# Side-chain replacements in a nanobody against ZapA

How does a binder cover an oily surface that is edged with charge? Burying nonpolar groups is generally favorable, but burying a charge without a partner is costly. This site on ZapA, a cell division protein from Alphaproteobacteria, poses that problem: its helices and a connecting loop place hydrophobic side chains beside acidic ones.

Target: MAQVEIKINGRDYRIACEDGQETHLSNLATYLDEKVNELVEEVGQIGDTSLMVMAGLLITDELSDSREELKEARDDAARESQSAVDDTEERVATQIDAVSERVERLSAMLADG

Starting nanobody: EVQLQASGGGLVQPGGSLRLSCAASGITSDHILFSWYRQAPGKQREVVATILGEDLTDYQDSVEGRFTISRDMAKNTVYLQMNSLKPEDTAVYFCNAFRFLRSRKSYWGQGTQVTVSS

Co-folded model of the target and the binder:
């Protein structure tokens, strides 16, 4: 196991990760930090818990939009390449829907907090 | 459209209490951060307390333990209970509503003056 040090809203965290995942985790932290900084610009330094909940909801909302766009693109591609193996694309879409349901449950739990 | 009406300011002696109210209309979402800000003479406006949902609250260090933000969901009203007031709390207080999902938008109420003086 490796560790990476990330910074969110000026605060350092040491996060365990699998070997070779250090850059990926740093990139995720940078993205999260950017969302938090946007919120701080709007409302000020209001507390890490509130900022993290709001940032989490913003990112989950972006994910929901991206999943809808991906579903539409796959539906269009499936119609155009309806030549041979349509079952494979349908199985992939089913897997994406299962993941989406898990994300939505997590998002609902955060919104209900 | 969102409208915020702040009230409850006044003159009070050090150690006294005031309760500010911010009546909100036109708000239909739970994705609103409500805040109280204050601006003292010659100073920049600063956030004092925030509430997300019913009970996720945060406070500026200088007021923690003395001020309490709360929300009446049925009346769509946000309160700031200010206890143990000090002369340093003298400022114009503003309520703010910030919608942070979809179209990010901030709404401000009119200020209400709080003066702490002997």
């Amino acid at each position: 196991m490796a560790q990476v040090e990330i910074k969110i809203n000026g605060r350092d965290y040491r996060i365990a990760c699998e070997d070779g995942q250090e850059t990926h985790l740093s990139n995720l932290a940078t993205y999260l930090d950017e969302k938090v900084n946007e919120l701080v610009e709007e409302v000020g330094q209001i507390g890490d818990t509130s900022l993290m909940v709001m940032a989490g909801l913003l990112i989950t909302d972006e994910l929901s939009d991206s999943r809808e766009e991906l579903k539409e693109a796959r539906d269009d591609a499936a119609r155009e390449s309806q030549s041979a193996v349509d079952d494979t694309e349908e199985r992939v879409a089913t897997q994406i829907d299962a993941v989406s349901e898990r994300v939505e449950r997590l998002s609902a739990m955060l919104a209900d907090g | 459209e969102v409208q915020l009406q702040a009230s409850g300011g006044g003159l009070v002696q050090p150690g006294g209490s005031l309760r500010l109210s911010c009546a909100a209309s036109g708000i239909t979402s739970d994705h609103i951060l409500f805040s109280w800000y204050r601006q003292a003479p010659g100073k920049q406006r600063e956030v004092v307390a925030t509430i997300l949902g019913e009970d996720l609250t945060d406070y500026q260090d200088s007021v923690e333990g003395r001020f309490t933000i709360s929300r009446d969901m049925a009346k769509n009203t946000v309160y700031l209970q200010m206890n143990s007031l000090k002369p340093e709390d003298t400022a114009v207080y503003f309520c703010n509503a910030f919608r942070f999902l979809r179209s990010r938008k901030s709404y401000w109420g009119q200020g209400t003056q709080v003066t702490v003086s002997s």

Every structure here, and every gain, loss or neutral effect, is a computational estimate. Numbering is sequential along each chain, not an antibody scheme. Each trial modifies the baseline, the best design so far. Replaced residues belong to the binder, and the residues they touch belong to the target.

## Trial 1: R102→K and S106→H

In CDR3, R102 forms salt bridges with the target's D61 and D65, while S106 has no steady partner. With these replacements, recognition of the target is predicted to improve, and the variant becomes the baseline.

K102 keeps the bridges and also rests against D61. H106 hydrogen-bonds to the side chain and backbone of E42, plausibly outweighing a lost bond between the binder's Y37 and the target's V43 backbone.

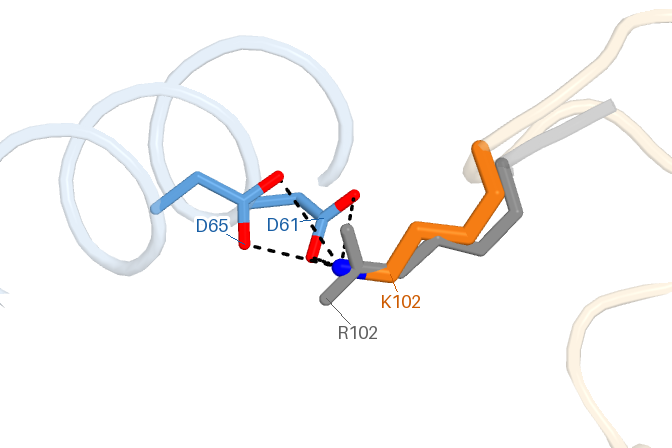
R102→K beside D61 and D65, with the old side chain gray, the new one orange and target residues blue. In every panel, a dashed line is a polar contact in that particular model; some don't hold up in repeat predictions, and the text doesn't count them.

## Trial 2: L33→Y and T50→A

L33 in CDR1 touches V43, I46 and M54; T50 in CDR2 touches I46. The model says the pair leaves interface strength about the same, so the baseline stands.

Y33 trades I46 for the target's S50, and A50 only grazes I46. Contacts gained and lost nearby may cancel.

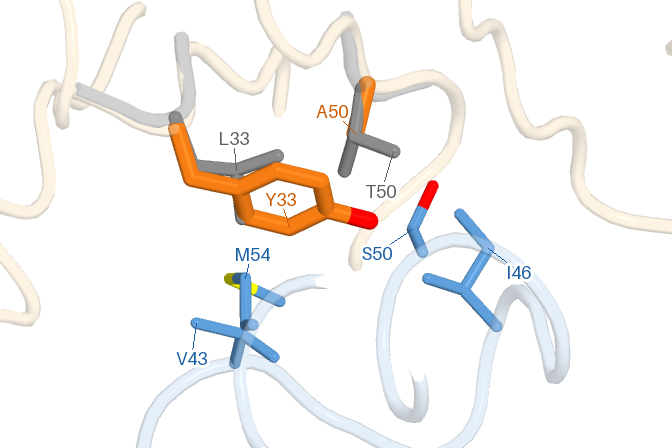
L33→Y and T50→A near the target's V43, I46, S50 and M54.

## Trial 3: F98→R and L101→K

In CDR3, F98 lies against E42, V43 and M54, and L101 against L57 and L58. These replacements sharply decrease predicted affinity and are dropped.

No reliable binding geometry emerges. Although acids are nearby, the new charges probably suit this largely nonpolar patch poorly.

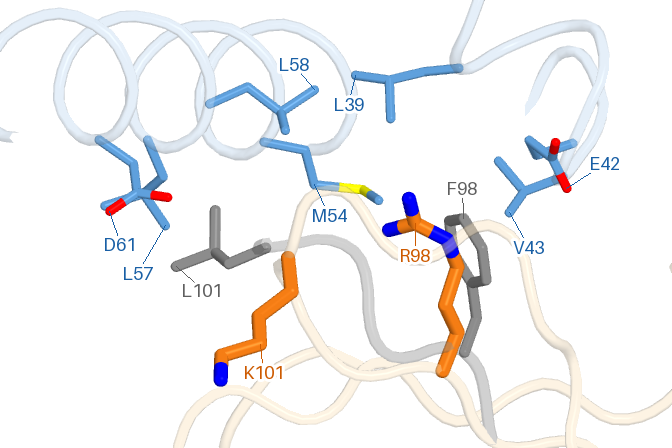
F98→R and L101→K, overlaid on the baseline pose near the target's V43, M54, L57 and L58.

## Trial 4: D58→N and R104→K

D58 in CDR2 touches I46 and hydrogen-bonds to the target's S50. R104 in CDR3 pairs with E38 and touches L58, but sits near the positive K35. The replacements make for a better predicted binder, the new baseline.

N58 hydrogen-bonds to the I46 backbone. K104 keeps the E38 bridge, touches E42 and avoids K35. Relieving repulsion or removing a charge beside I46 could each help.

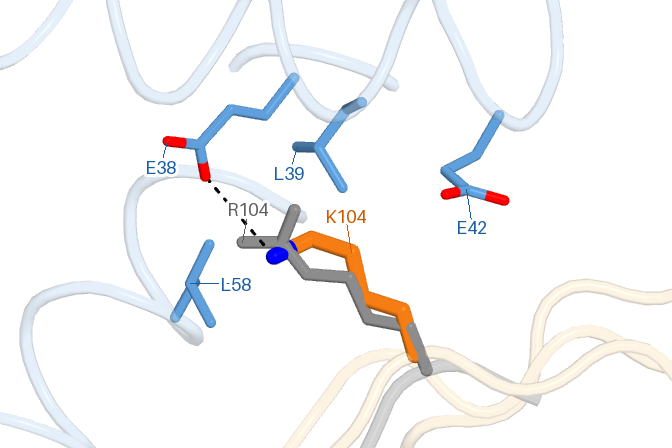
R104→K among the target's E38, L39, E42 and L58.

## Trial 5: N58→F and F100→W

N58 touches I46 and bonds to its backbone; F100 in CDR3 covers M54 and L57. Recognition is expected to continue essentially unaltered, and the baseline is retained.

F58 exchanges the hydrogen bond for contact with G47. W100 meets the same partners as phenylalanine, so its larger ring apparently adds little.

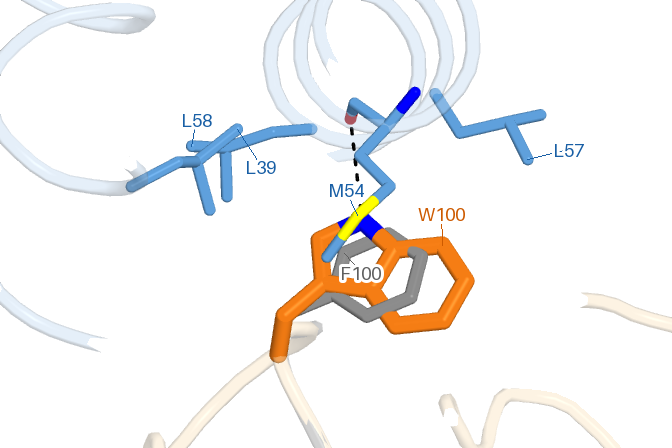
F100→W near the target's L39, M54, L57 and L58.

## Trial 6: F98→N, L101→M and K104→R

F98 contacts E42, V43 and M54; L101 contacts L57, L58 and D61; K104 pairs with E38. The model says the combination greatly weakens the interface, and it is discarded.

N98 hydrogen-bonds to E42 but loses M54, M101 loses L58, and R104 again approaches K35. Reduced hydrophobic cover and renewed repulsion may both contribute.

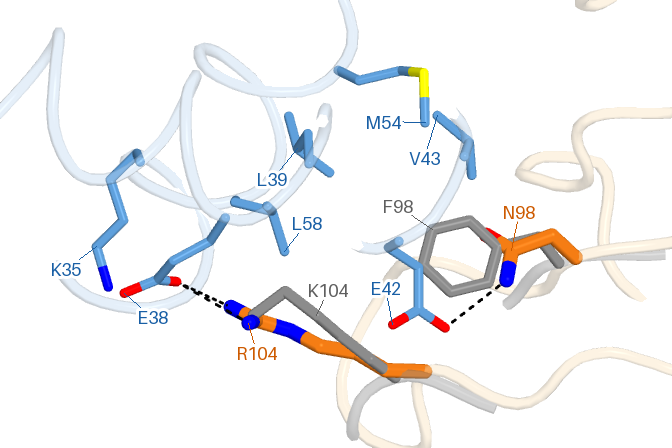
F98→N and K104→R near the target's K35, E38, E42, V43 and M54.

## Trial 7: N58→F, K104→M and K105→R

N58 bonds to the I46 backbone, K104 pairs with E38 and touches E42, and K105 has no steady contact. These replacements increase predicted affinity, and all enter the baseline.

F58 covers I46 and G47, while R105 remains unengaged. M104 gives up the salt bridge to reach the target's L39 and L58. That hydrophobic contact is a likely source of the gain, though it is not tested alone.

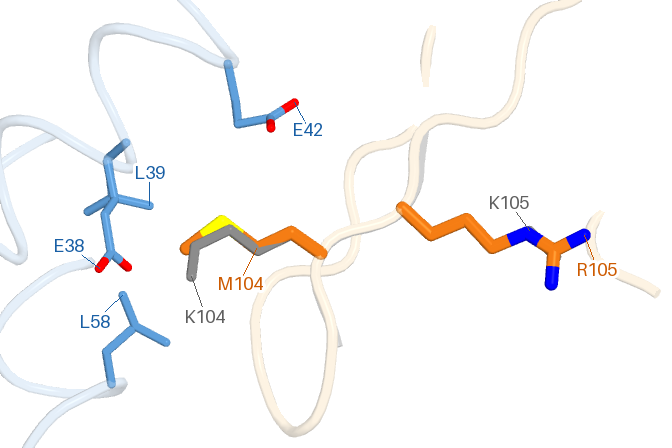
K104→M and K105→R with the target's E38, L39, E42 and L58.

## Trial 8: L56→I and T57→V

In CDR2, L56 touches the target's T49, S50 and V53, and T57 brushes S50. The pair makes for an essentially unchanged binder in the model and is not kept.

Both replacements preserve those contacts, as their similar sizes would suggest.

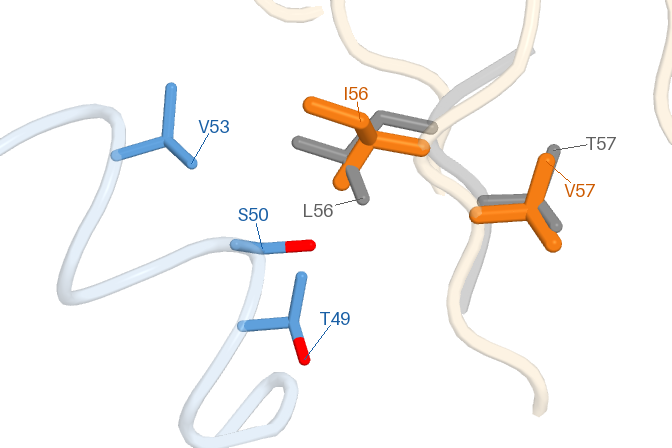
L56→I and T57→V beside the target's T49, S50 and V53.

## Trial 9: L33→M and F100→S

L33 meets V43, I46 and M54, while F100 spans M54, L57 and L58. Recognition is predicted to deteriorate severely, so the baseline stays.

The model cannot place this variant with confidence. Serine is too small and polar to stand in for an aromatic ring, a plausible cause, although M33 may share the blame.

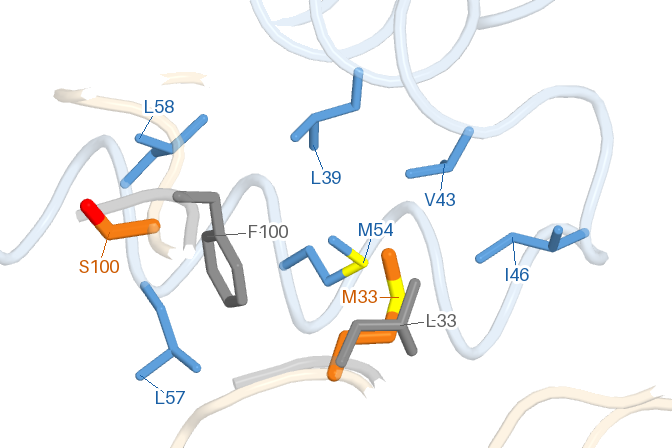
L33→M and F100→S, overlaid on the baseline pose near the target's V43, I46, M54 and L57.

## Trial 10: L33→I, T50→V and H106→R

L33 touches V43, I46 and M54, T50 touches I46, and H106 hydrogen-bonds to E42. The model says these replacements weaken the interface drastically; none is kept.

No dependable pose remains to explain why. Arginine may fail to reproduce histidine's bonding geometry despite having a charge that suits glutamate.

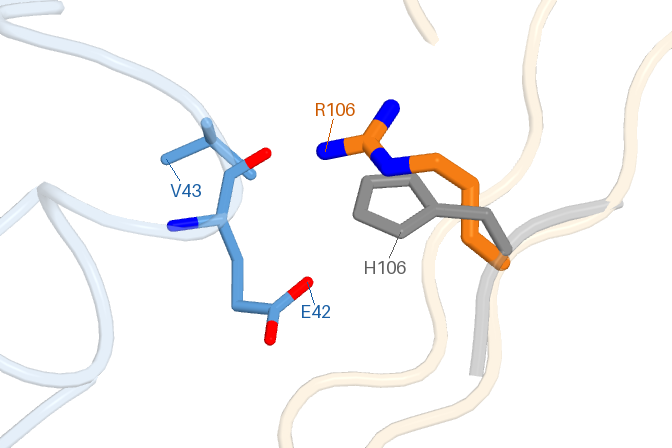
H106→R, overlaid on the baseline pose beside the target's E42 and V43.

## Trial 11: F58→D and F98→L

F58 rests on I46 and G47, and F98 on E42, V43 and M54. Predicted affinity falls steeply, and the baseline holds.

D58 regains its bond to the target's S50, but L98 only skims V43 and M54. Leucine may be too small here, and the restored charge may add a cost.

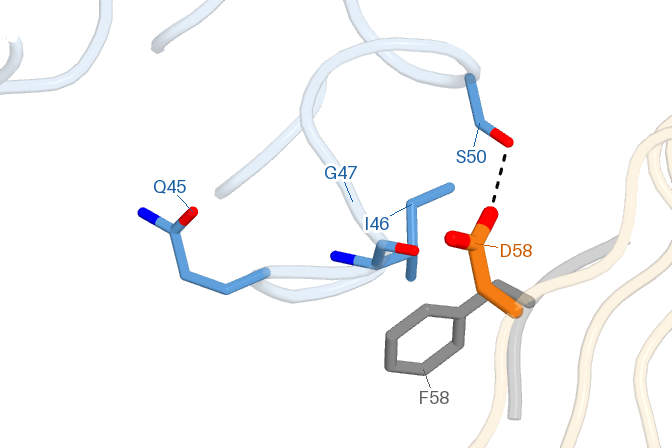
F58→D near the target's Q45, I46, G47 and S50.

## Trial 12: F58→Q and F98→W

Again, F58 covers I46 and G47, and F98 covers E42, V43 and M54. This pair makes for a far worse predicted binder and is set aside.

Q58 touches only I46. W98 adds L39, but the binder's M104 loses that residue, L56 loses S50, and H106 loses its bond to the E42 backbone. The bulkier ring may displace its neighbors.

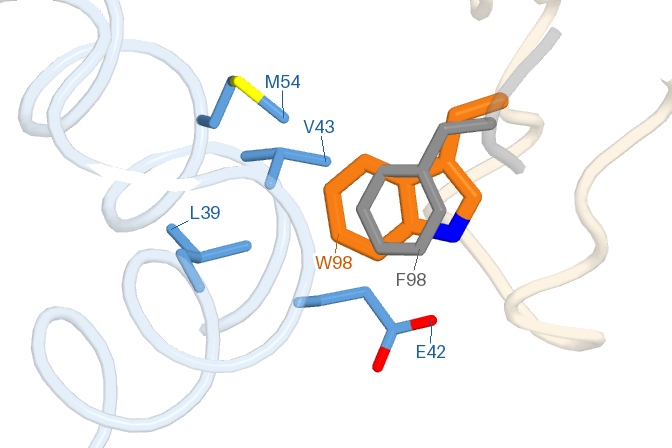
F98→W among the target's L39, E42, V43 and M54.

## Trial 13: H31→D and F58→N

H31 in CDR1 touches L57, and F58 touches I46 and G47. Recognition is expected to stay about level, leaving the baseline in place.

D31 makes no steady contact, suggesting that this position is peripheral. N58 recovers its bond to the I46 backbone, apparently a fair exchange for the ring.

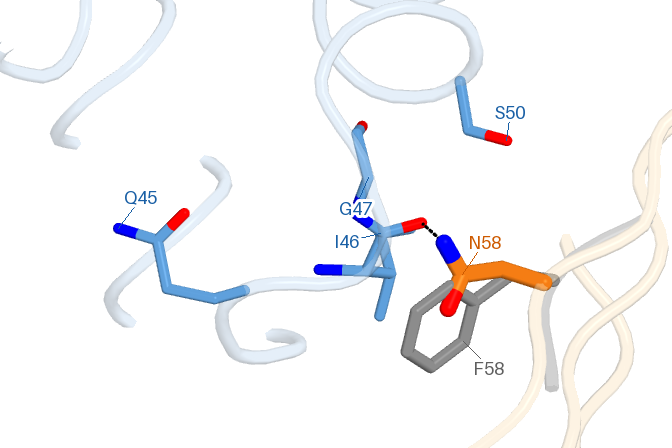
F58→N near the target's Q45, I46, G47 and S50.

## Trial 14: L56→T, L101→Y and M104→I

L56 contacts T49, S50 and V53; L101 contacts L57, L58 and D61; M104 contacts L39 and L58. The model says the interface becomes much weaker, and the variant is dropped.

T56 retains only glancing contacts, Y101 loses L57, and I104 disengages. Packing that thins in several places probably explains the loss.

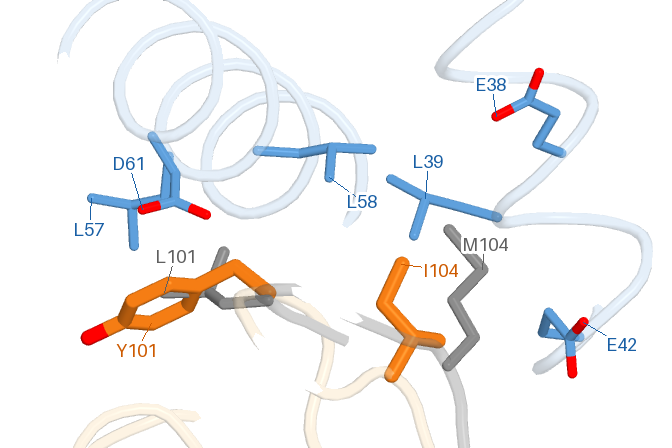
L101→Y and M104→I near the target's L39, L57, L58 and D61.

## Trial 15: F98→S and M104→Y

F98 lies on E42, V43 and M54, and M104 on L39 and L58. The replacements decrease predicted affinity and are not adopted.

S98 scarcely reaches V43. Y104 hydrogen-bonds to E38 and touches L39 and E42, which may partly compensate for the missing ring at 98.

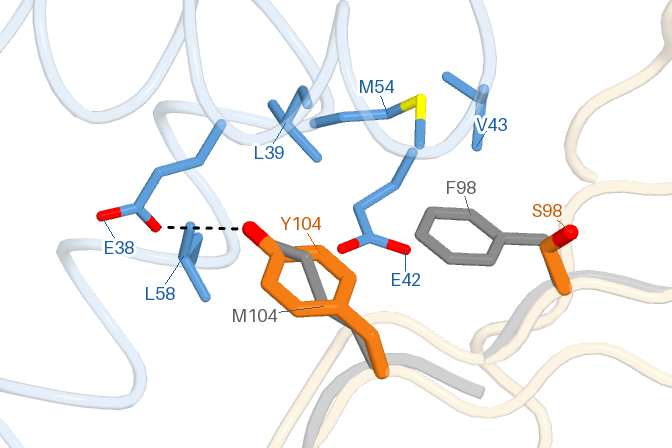
F98→S and M104→Y near the target's E38, L39, E42, V43 and M54.

## Trial 16: L101→A and H106→D

L101 touches L57, L58 and D61, and H106 bonds to E42. The pair makes for a much poorer binder in the model and is discarded.

A101 hardly reaches the target, D106 sets a negative charge beside E42, and the binder's K102 loses its D61 bridge. Lost packing and repulsion probably combine.

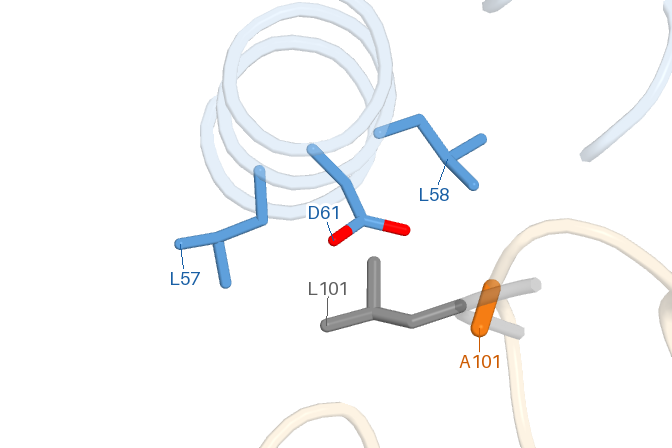
L101→A beside the target's L57, L58 and D61.

## What this target wants from a binder

The best design is the baseline from trial 7, carrying D58→F, R102→K, R104→M, K105→R and S106→H. It is predicted to bind far better than the start, with a confidently modelled interface.

Final nanobody: EVQLQASGGGLVQPGGSLRLSCAASGITSDHILFSWYRQAPGKQREVVATILGEDLTFYQDSVEGRFTISRDMAKNTVYLQMNSLKPEDTAVYFCNAFRFLKSMRHYWGQGTQVTVSS

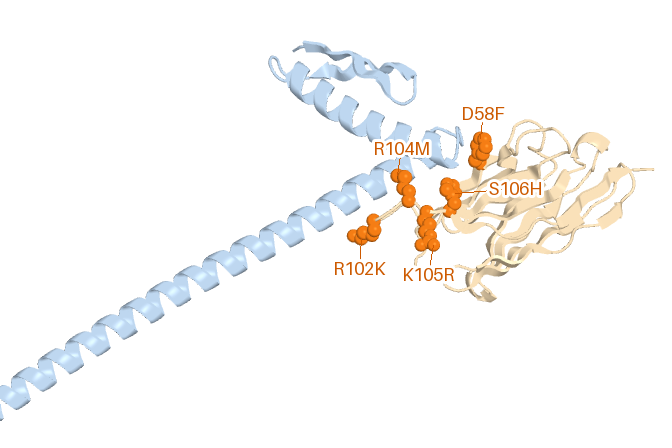
The final complex, with the target pale blue, the binder pale orange and side chains that differ from the start as orange spheres.

The predictions favor a closely fitted hydrophobic center in CDR3: F98 over the target's V43 and M54, phenylalanine or tryptophan at 100 over M54 and L57, L101 over L57 and L58, and M104 reaching L39. Every variant replacing F98 or L101 fares worse, although each also carries other replacements.

Alongside, they favor leucine or tyrosine at binder position 33, leucine or isoleucine at 56, and neutral phenylalanine or asparagine at 58 against the target's I46. At the acidic edge, they favor K102 pairing with D61 and D65, and H106 hydrogen-bonding to E42.

They argue against charged, smaller or bulkier side chains at binder positions 98 and 101, serine at 100, arginine at 104 near the target's K35, and an acid facing its E42.